# Reading a helix-and-strand site on a HicB-like antitoxin

The residue to look at first is a histidine on the target's surface helix. It sits beside a phenylalanine, so one small patch offers both a greasy ring and a polar one. Around it lie a nonpolar strand edge and a generous scatter of acidic side chains. The target is a HicB-like antitoxin domain protein from the Patescibacteria group, and the binder is a 92-residue minibinder.

Target sequence: MNKKKILNYLIIIEPDERTGTDEPCFSVYCPILGLADSGDTIEEAMANMTELIKFHLESLSKEGEPIPIEKPEKGIIGTLQVPLPKLAKLIPA

Starting design: MKEEAIRLIEEIIELADEAQSADFEEKVEIFEEMLEKVEELMELLPDDGFLQEVRYMAKKLADKPDQSKRFDRVTLAQIAHLLRRIKRKLKQ

Predicted starting complex, target first:
Amino acid sequence: MNKKKILNYLIIIEPDERTGTDEPCFSVYCPILGLADSGDTIEEAMANMTELIKFHLESLSKEGEPIPIEKPEKGIIGTLQVPLPKLAKLIPA
Amino acid sequence: MKEEAIRLIEEIIELADEAQSADFEEKVEIFEEMLEKVEELMELLPDDGFLQEVRYMAKKLADKPDQSKRFDRVTLAQIAHLLRRIKRKLKQ
């Protein structure tokens, strides 16, 4: 892997449903670029997002616009496990 | 020329906003109309880099309208965003 020629972008992948059929799929979102894509598998969604990001960066370059980049000191992404309270009622998010 | 392009941009943005709250059957029709108008706009602005990206996204929506609600929402918003950037450039 070559140094300084590779940009890293945070993506968020979620289970989702096809609009018309409700069949399962995955959506993928790149927050810093404001881009979304989808796929039947996580791998397909990631590949589609990769191509979309490449297109977007080429568009920005063609227009003379700066390319946003992720900054490592911006924050930490992680998950936490917390106990379920007694008598809890859960709702979908 | 520039006024015609701006009018088309405004029409496409209106279609994108309309699609945000449309049901599936309406979305399919709106996506097809959006792509048609984007291709008309490309005849007026053939070398605009953001418009080429808009066309790419509009084609994905029209070719496969059953993607997902999150995909639709974000993609329609990005189309409108890029079109507003093109409009600002035309007015300078």

The histidine is H56 and its neighbor is F55. Everything here about structure and binding is computed by a prediction model; nobody has measured it in an assay, and whether any of these designs really binds is unknown. Each trial changes the reference, meaning the best design so far, and the reference moves only when a trial is predicted to beat it.

## The end of the target helix, around K62 and E63

Trial 1 is D47W. The thing to know about D47W is that it is predicted to weaken the interaction with the target, so the reference stays put. D47 sits in a binder loop, where it only grazes the target's K62. The model can't place W47 dependably, so there is no new contact to credit. A likely reason is that an acid near a lysine has been swapped for a large, uncharged ring.

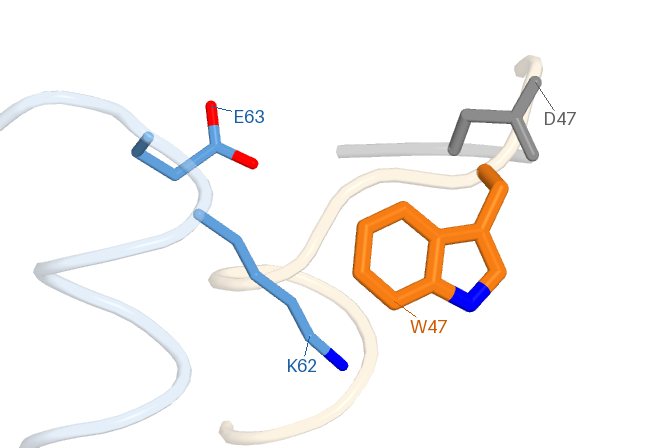
Close-up of D47W near the target's K62 and E63, with the old side chain in gray, the new one in orange and the target's residues in blue. Here and below, any dashes link polar atoms that lie close in one sampled model; only those that persist from model to model count as bonds in the text.

Trial 2 is F50R. Applied to the reference, F50R is predicted to disfavor binding, and it is not kept. F50, on the binder's helix 3, packs against the target's S59, L60, E63 and E65. R50 has no reliable position in the model. On paper, an arginine near two glutamates sounds attractive, but the charge apparently doesn't make up for losing the ring's packing.

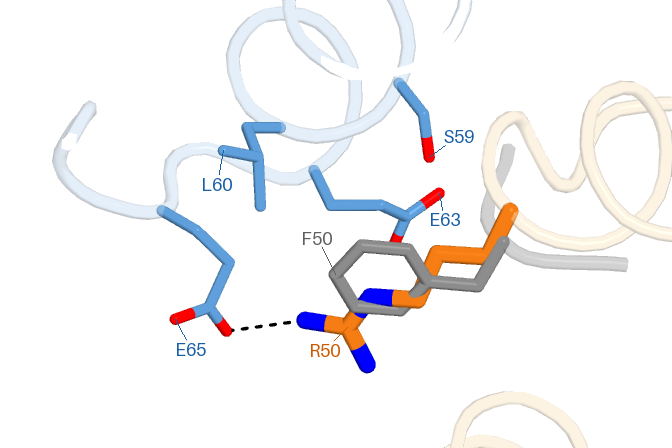
Close-up of F50R with the target's S59, L60, E63 and E65.

## The helix face around F55 and H56

Trial 3 is Y56F + K64R. With this pair, predicted binding comes out about equal to the reference, which stays as it was. On helix 3, Y56 packs on the target's L52 and F55; F56 keeps both and adds E51. In a loop, K64 sits near the target's R18, an unfavorable pairing of like charges, and R64 does the same. Both mutations are conservative, one keeping the aromatic ring and the other the positive charge, which probably explains the flat result.

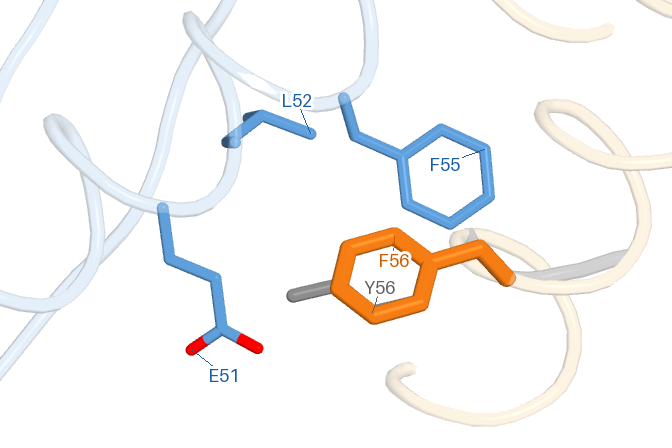
Close-up of Y56F with the target's E51, L52 and F55.

Trial 4 is E53Y. The sequence containing E53Y is predicted to bind the target with essentially unchanged tightness, so the reference holds. E53, on helix 3, packs on the target's F55, H56 and S59 and hydrogen-bonds to H56 and S59. Y53 gives up those hydrogen bonds, keeps the packing and adds L52. This looks like an even trade of polar contacts for aromatic ones.

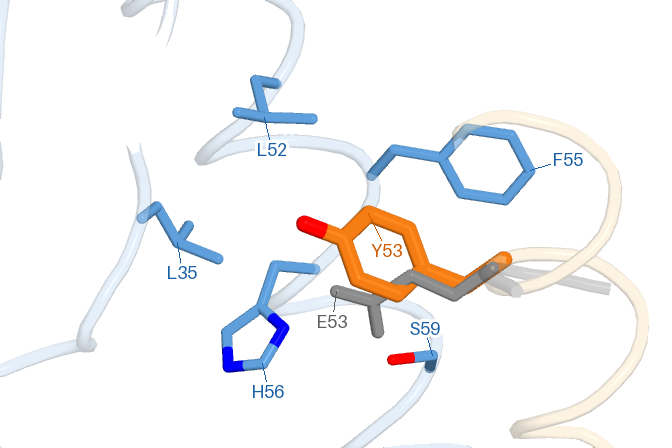
Close-up of E53Y with the target's L35, L52, F55, H56 and S59.

Trial 5 is D47E, back in the loop. The thing to know about D47E is that it is predicted to leave the interaction alone, and the reference doesn't change. Both the old aspartate and the new glutamate merely skim the target's K62. The charge is the same and there is little contact to alter, so a neutral outcome makes sense.

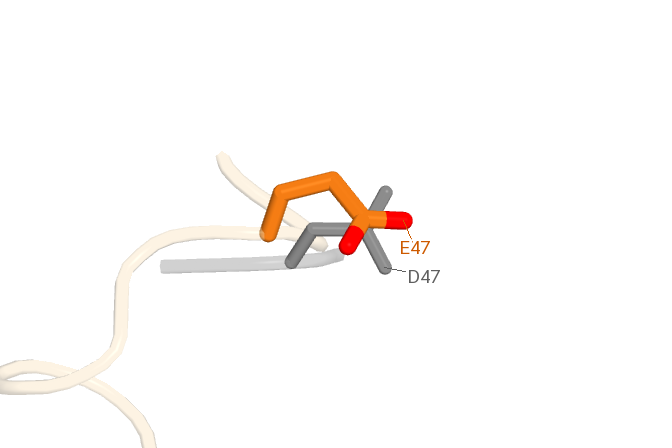
Close-up of D47E, where no target residue is close enough to be drawn.

## The outer loop at T19 and the strand surface

Trial 6 is F24H. Applied to the reference, F24H is predicted to be binding-neutral, so it is not carried forward. F24, on helix 2, packs on the target's T19 and G20. H24 keeps that packing and adds a hydrogen bond to T19. Elsewhere, the backbone of the binder's P65 gains a hydrogen bond to T19, and the binder's K64 no longer crowds the target's R18. Those changes look mildly helpful, and the contacts don't show why the prediction fails to improve.

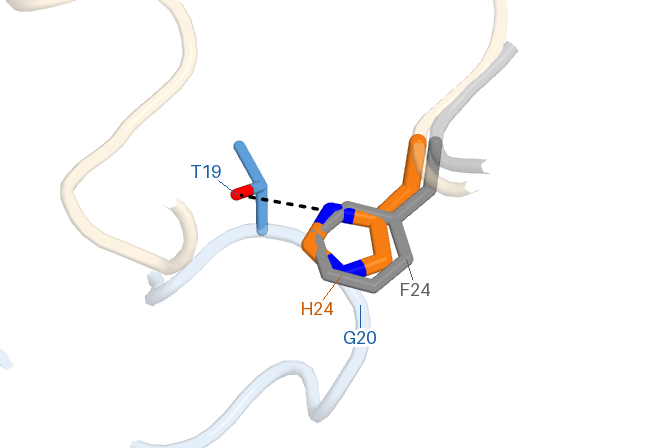
Close-up of F24H with the target's T19 and G20.

Trial 7 is G49L + K60Y. With this pair, predicted binding comes out far weaker than for the reference, which is retained. At the start of helix 3, G49 uses its backbone to hydrogen-bond to the target's S59 and E63. Further along, K60 forms a salt bridge with the target's D37. Neither replacement has a trustworthy position. Leucine adds bulk where glycine had no side chain, and tyrosine can't supply the lysine's charge, so either could be at fault; the pair alone can't say which.

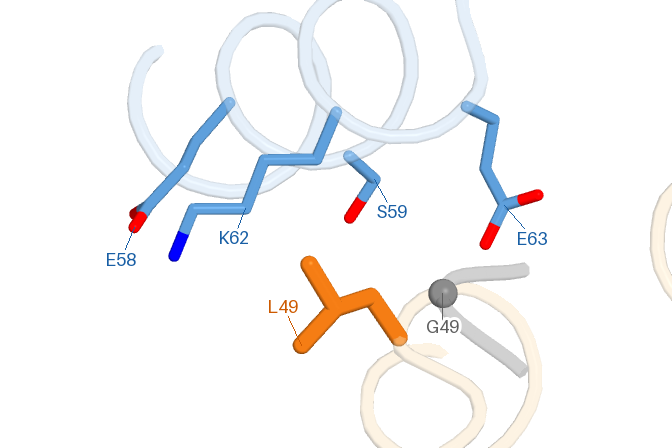
Close-up of G49L with the target's E58, S59, K62 and E63.

Trial 8 is V74S + R85H. The sequence containing this pair is predicted to bind the target more loosely, and the reference stays. Both residues are on helix 4. V74 packs on the target's Y29, L35 and A36, while R85 packs on E65 and forms a salt bridge with it. The model settles on no clear placement for S74 or H85. Serine is a smaller, more polar fit for a nonpolar patch, and histidine is a less dependable positive charge, but the two effects can't be separated.

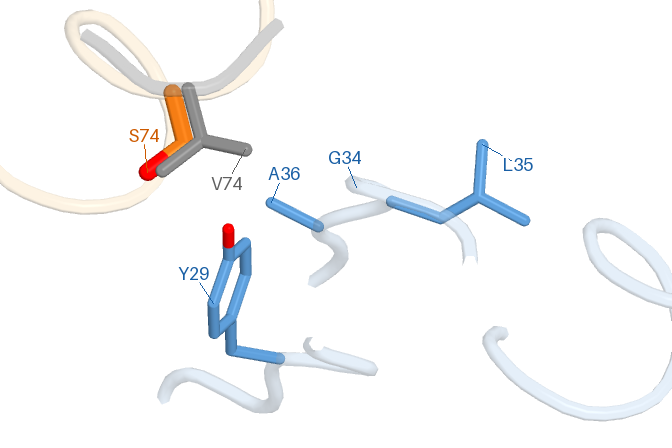
Close-up of V74S with the target's Y29, G34, L35 and A36.

## Between the target helix and its strand

Trial 9 is E53F. The thing to know about E53F is that it is predicted to strengthen the interaction greatly, and it becomes the new reference. The glutamate's hydrogen bonds to H56 and S59 go, along with its packing on S59. In return, F53 packs on the target's L35, L52, F55 and H56. Y53 was also aromatic yet came out neutral, so a ring alone isn't the whole story. A fair inference is that this greasy pocket prefers a ring without a polar hydroxyl.

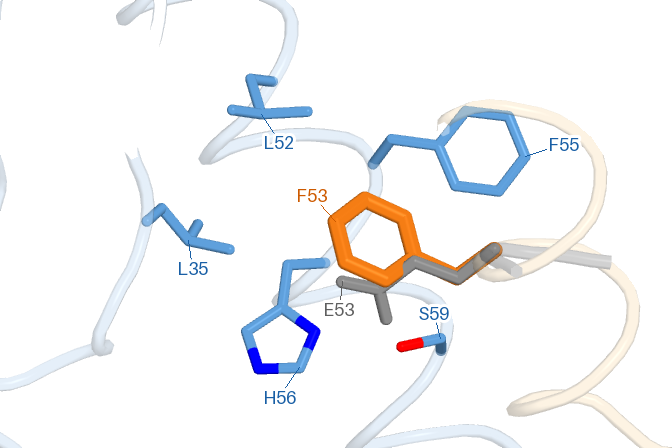
Close-up of E53F with the target's L35, L52, F55, H56 and S59.

Trial 10 is F71M, made on top of E53F. Applied to the reference, F71M is predicted to favor binding, and it is kept. F71, on helix 4, packs on the target's A36 and D37. M71 holds both and adds S38, while the binder's Q67 gains a backbone-to-backbone hydrogen bond with T19. The slimmer, flexible methionine probably suits this shallow surface better than a rigid ring.

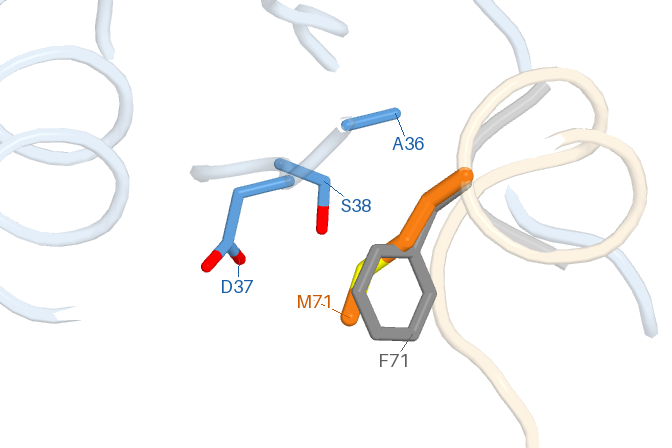
Close-up of F71M with the target's A36, D37 and S38.

## Back along the helix, from E65 to L33

Trial 11 is F50H. With F50H, predicted binding comes out about equal to the reference, which doesn't move. H50 still packs on the target's E63 and E65 and gains a hydrogen bond to E65, but loses S59 and L60. Nearby, Q52 swaps its hydrogen bond to K62 for packing. Farther off, the backbone of the binder's D66 loses a hydrogen bond to R18, and M71 loses S38. Histidine keeps an aromatic ring, which may be why it is tolerated where arginine was not.

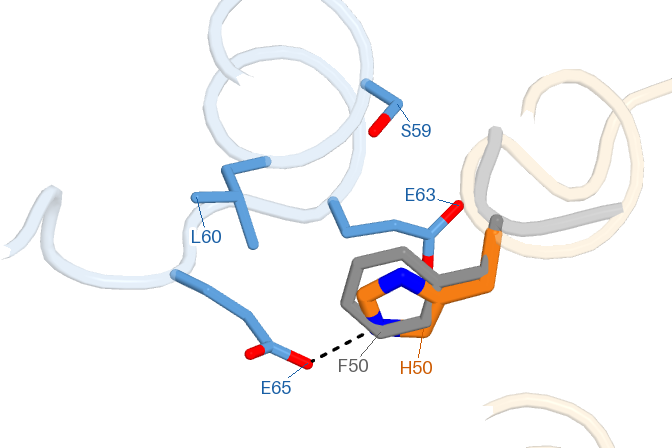
Close-up of F50H with the target's S59, L60, E63 and E65.

Trial 12 is Q78L. The sequence containing Q78L is predicted to bind the target more loosely, so it is dropped. On helix 4, Q78's side chain hydrogen-bonds to the backbone of the target's L33 and packs on L35. L78 only brushes G34 and L35, and the binder's V74 loses its own packing on L35. Leucine has no polar group to replace that hydrogen bond, which is the probable cost.

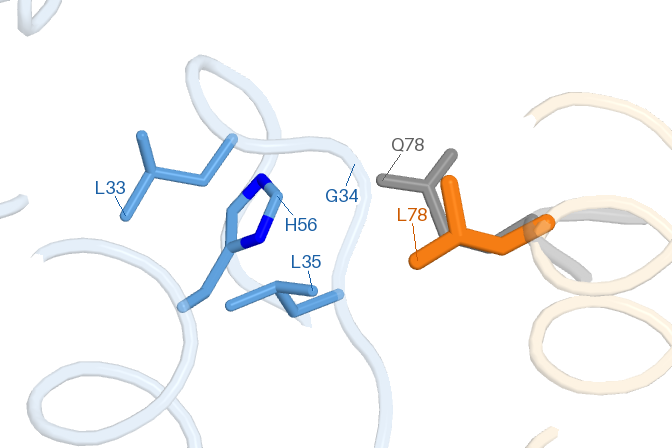
Close-up of Q78L with the target's L33, G34, L35 and H56.

Trial 13 is G49L by itself. The thing to know about G49L is that it is predicted to weaken the interaction severely, and the reference stays. The contacts don't account for this. The backbone hydrogen bond to E63 survives, L49 packs on K62 and E63, and the binder's L82 newly packs on H56; the one listed loss is Q52's hydrogen bond to K62. Added bulk at a glycine position is a plausible culprit, but only that. The trial does show that G49L is costly without K60Y, whose own effect remains unknown.

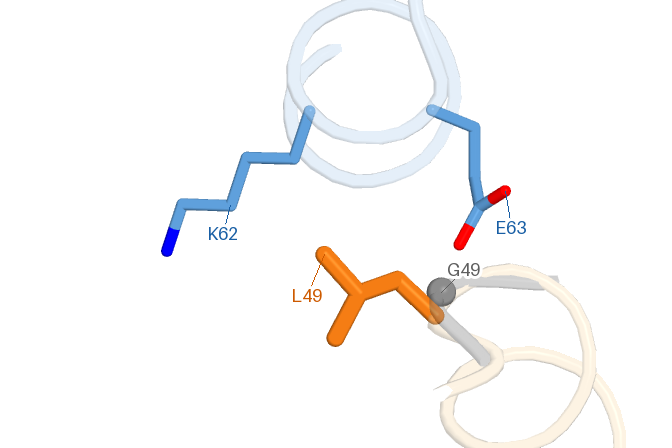
Close-up of G49L with the target's K62 and E63.

Trial 14 is Y56F by itself. Applied to the reference, Y56F is predicted to be binding-neutral, so Y56 remains. As before, the phenylalanine keeps L52 and F55 and adds E51. The tyrosine's hydroxyl makes no listed hydrogen bond to the target, so losing it probably costs little.

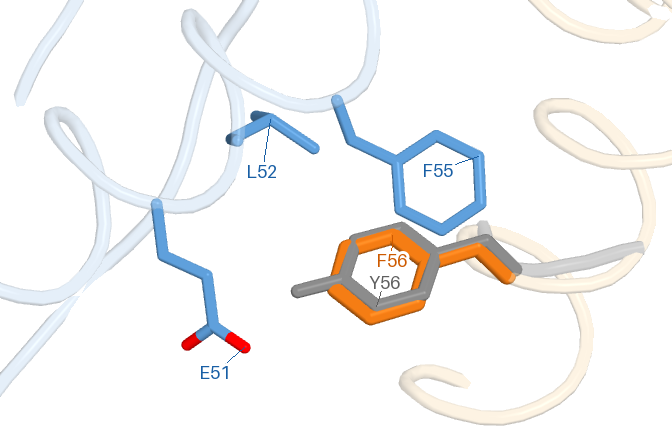
Close-up of Y56F with the target's E51, L52 and F55.

Trial 15 is F53N. With F53N, predicted binding comes out far weaker than for the reference, which is unchanged. F53's packing on L35, L52, F55 and H56 disappears, leaving N53 with a hydrogen bond to H56. The D66 backbone bond to R18 and M71's packing on S38 go too. A small polar side chain likely can't replace a large nonpolar ring here.

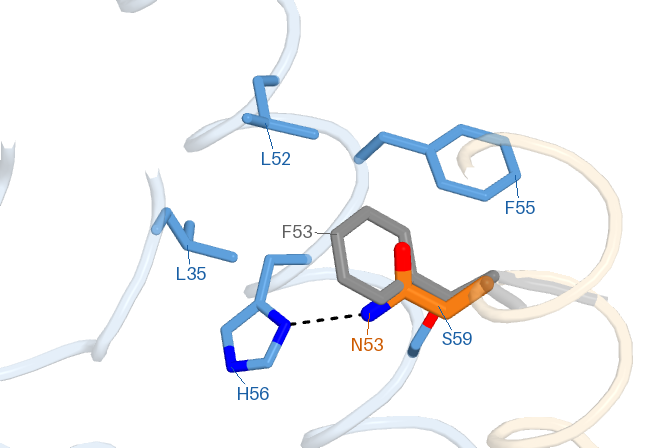
Close-up of F53N with the target's L35, L52, F55, H56 and S59.

Trial 16 is M57G. The sequence containing M57G is predicted to bind the target with about the same tightness, and M57 stays. This helix 3 methionine just touches the target's L52, and G57 has no steady contact at all. Elsewhere, the binder's K69 starts to pack on R18. With so little contact to lose, a flat result is unsurprising.

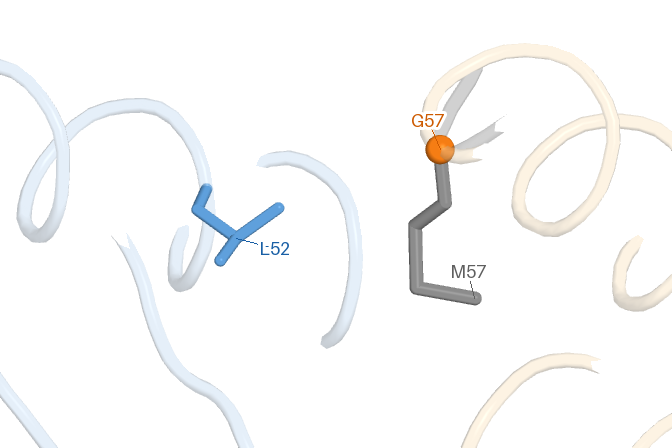
Close-up of M57G with the target's L52.

Trial 17 is R70K + Q78K, both on helix 4. The thing to know about this pair is that it is predicted to strengthen the interaction, and both mutations join the reference. K70 keeps the salt bridge to the target's E14, the backbone hydrogen bond to D16 and the packing on Y29, but loses packing on E14 and S27. K78 keeps its hydrogen bond to the backbone of L33 and its packing on L35, then adds packing and a hydrogen bond to H56. The new H56 contacts are a tempting explanation, but the mutations were never tried apart.

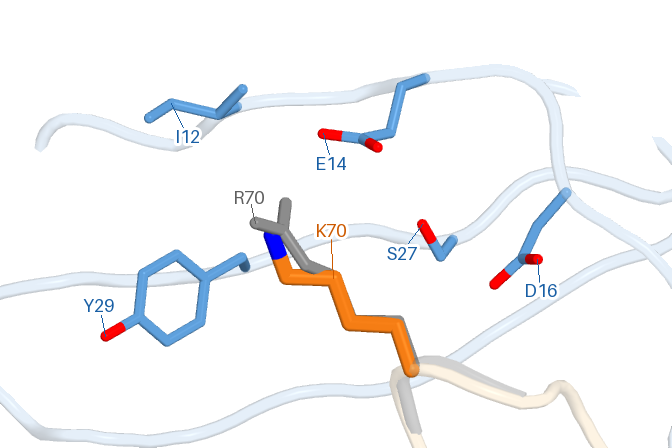
Close-up of R70K with the target's I12, E14, D16, S27 and Y29.

## The whole interface

The best design overall is the one from trial 17, which carries E53F, F71M, R70K and Q78K. It is predicted to bind far better than the starting design.

Final design: MKEEAIRLIEEIIELADEAQSADFEEKVEIFEEMLEKVEELMELLPDDGFLQFVRYMAKKLADKPDQSKKMDRVTLAKIAHLLRRIKRKLKQ

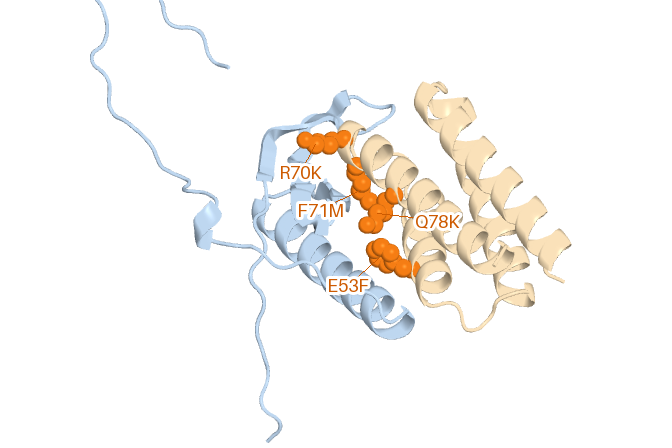
The whole final complex, with the target in pale blue, the binder in pale orange and the side chains that differ from the start as orange spheres.

## What this target wants from a binder

The predictions favor a nonpolar aromatic at position 53, filling the space between the target's L35, L52, F55 and H56. Phenylalanine does best there, tyrosine only matches glutamate, and asparagine is costly. Position 56 wants an aromatic facing L52 and F55, with or without a hydroxyl. Position 50 accepts phenylalanine or histidine but not arginine, even with glutamates nearby.

On helix 4, methionine is favored over phenylalanine at 71. Position 78 seems to want a long side chain that can hydrogen-bond to the backbone of L33: glutamine does this, lysine does it within a winning pair, and leucine can't. Keeping valine at 74, against Y29, L35 and A36, is sensible but less certain, since serine was tried only alongside R85H.

The acidic rim suits positive charges: position 70 facing E14, 60 facing D37, 85 facing E65 and 89 facing E63. Lysine works at 70 as part of that same pair, but no trial isolates the value of any of these charges.

Above all, avoid leucine at glycine 49, and avoid a bulky tryptophan at 47, where either acid is fine. Mutations at 57 and 24 look less pressing, since those tried there changed little.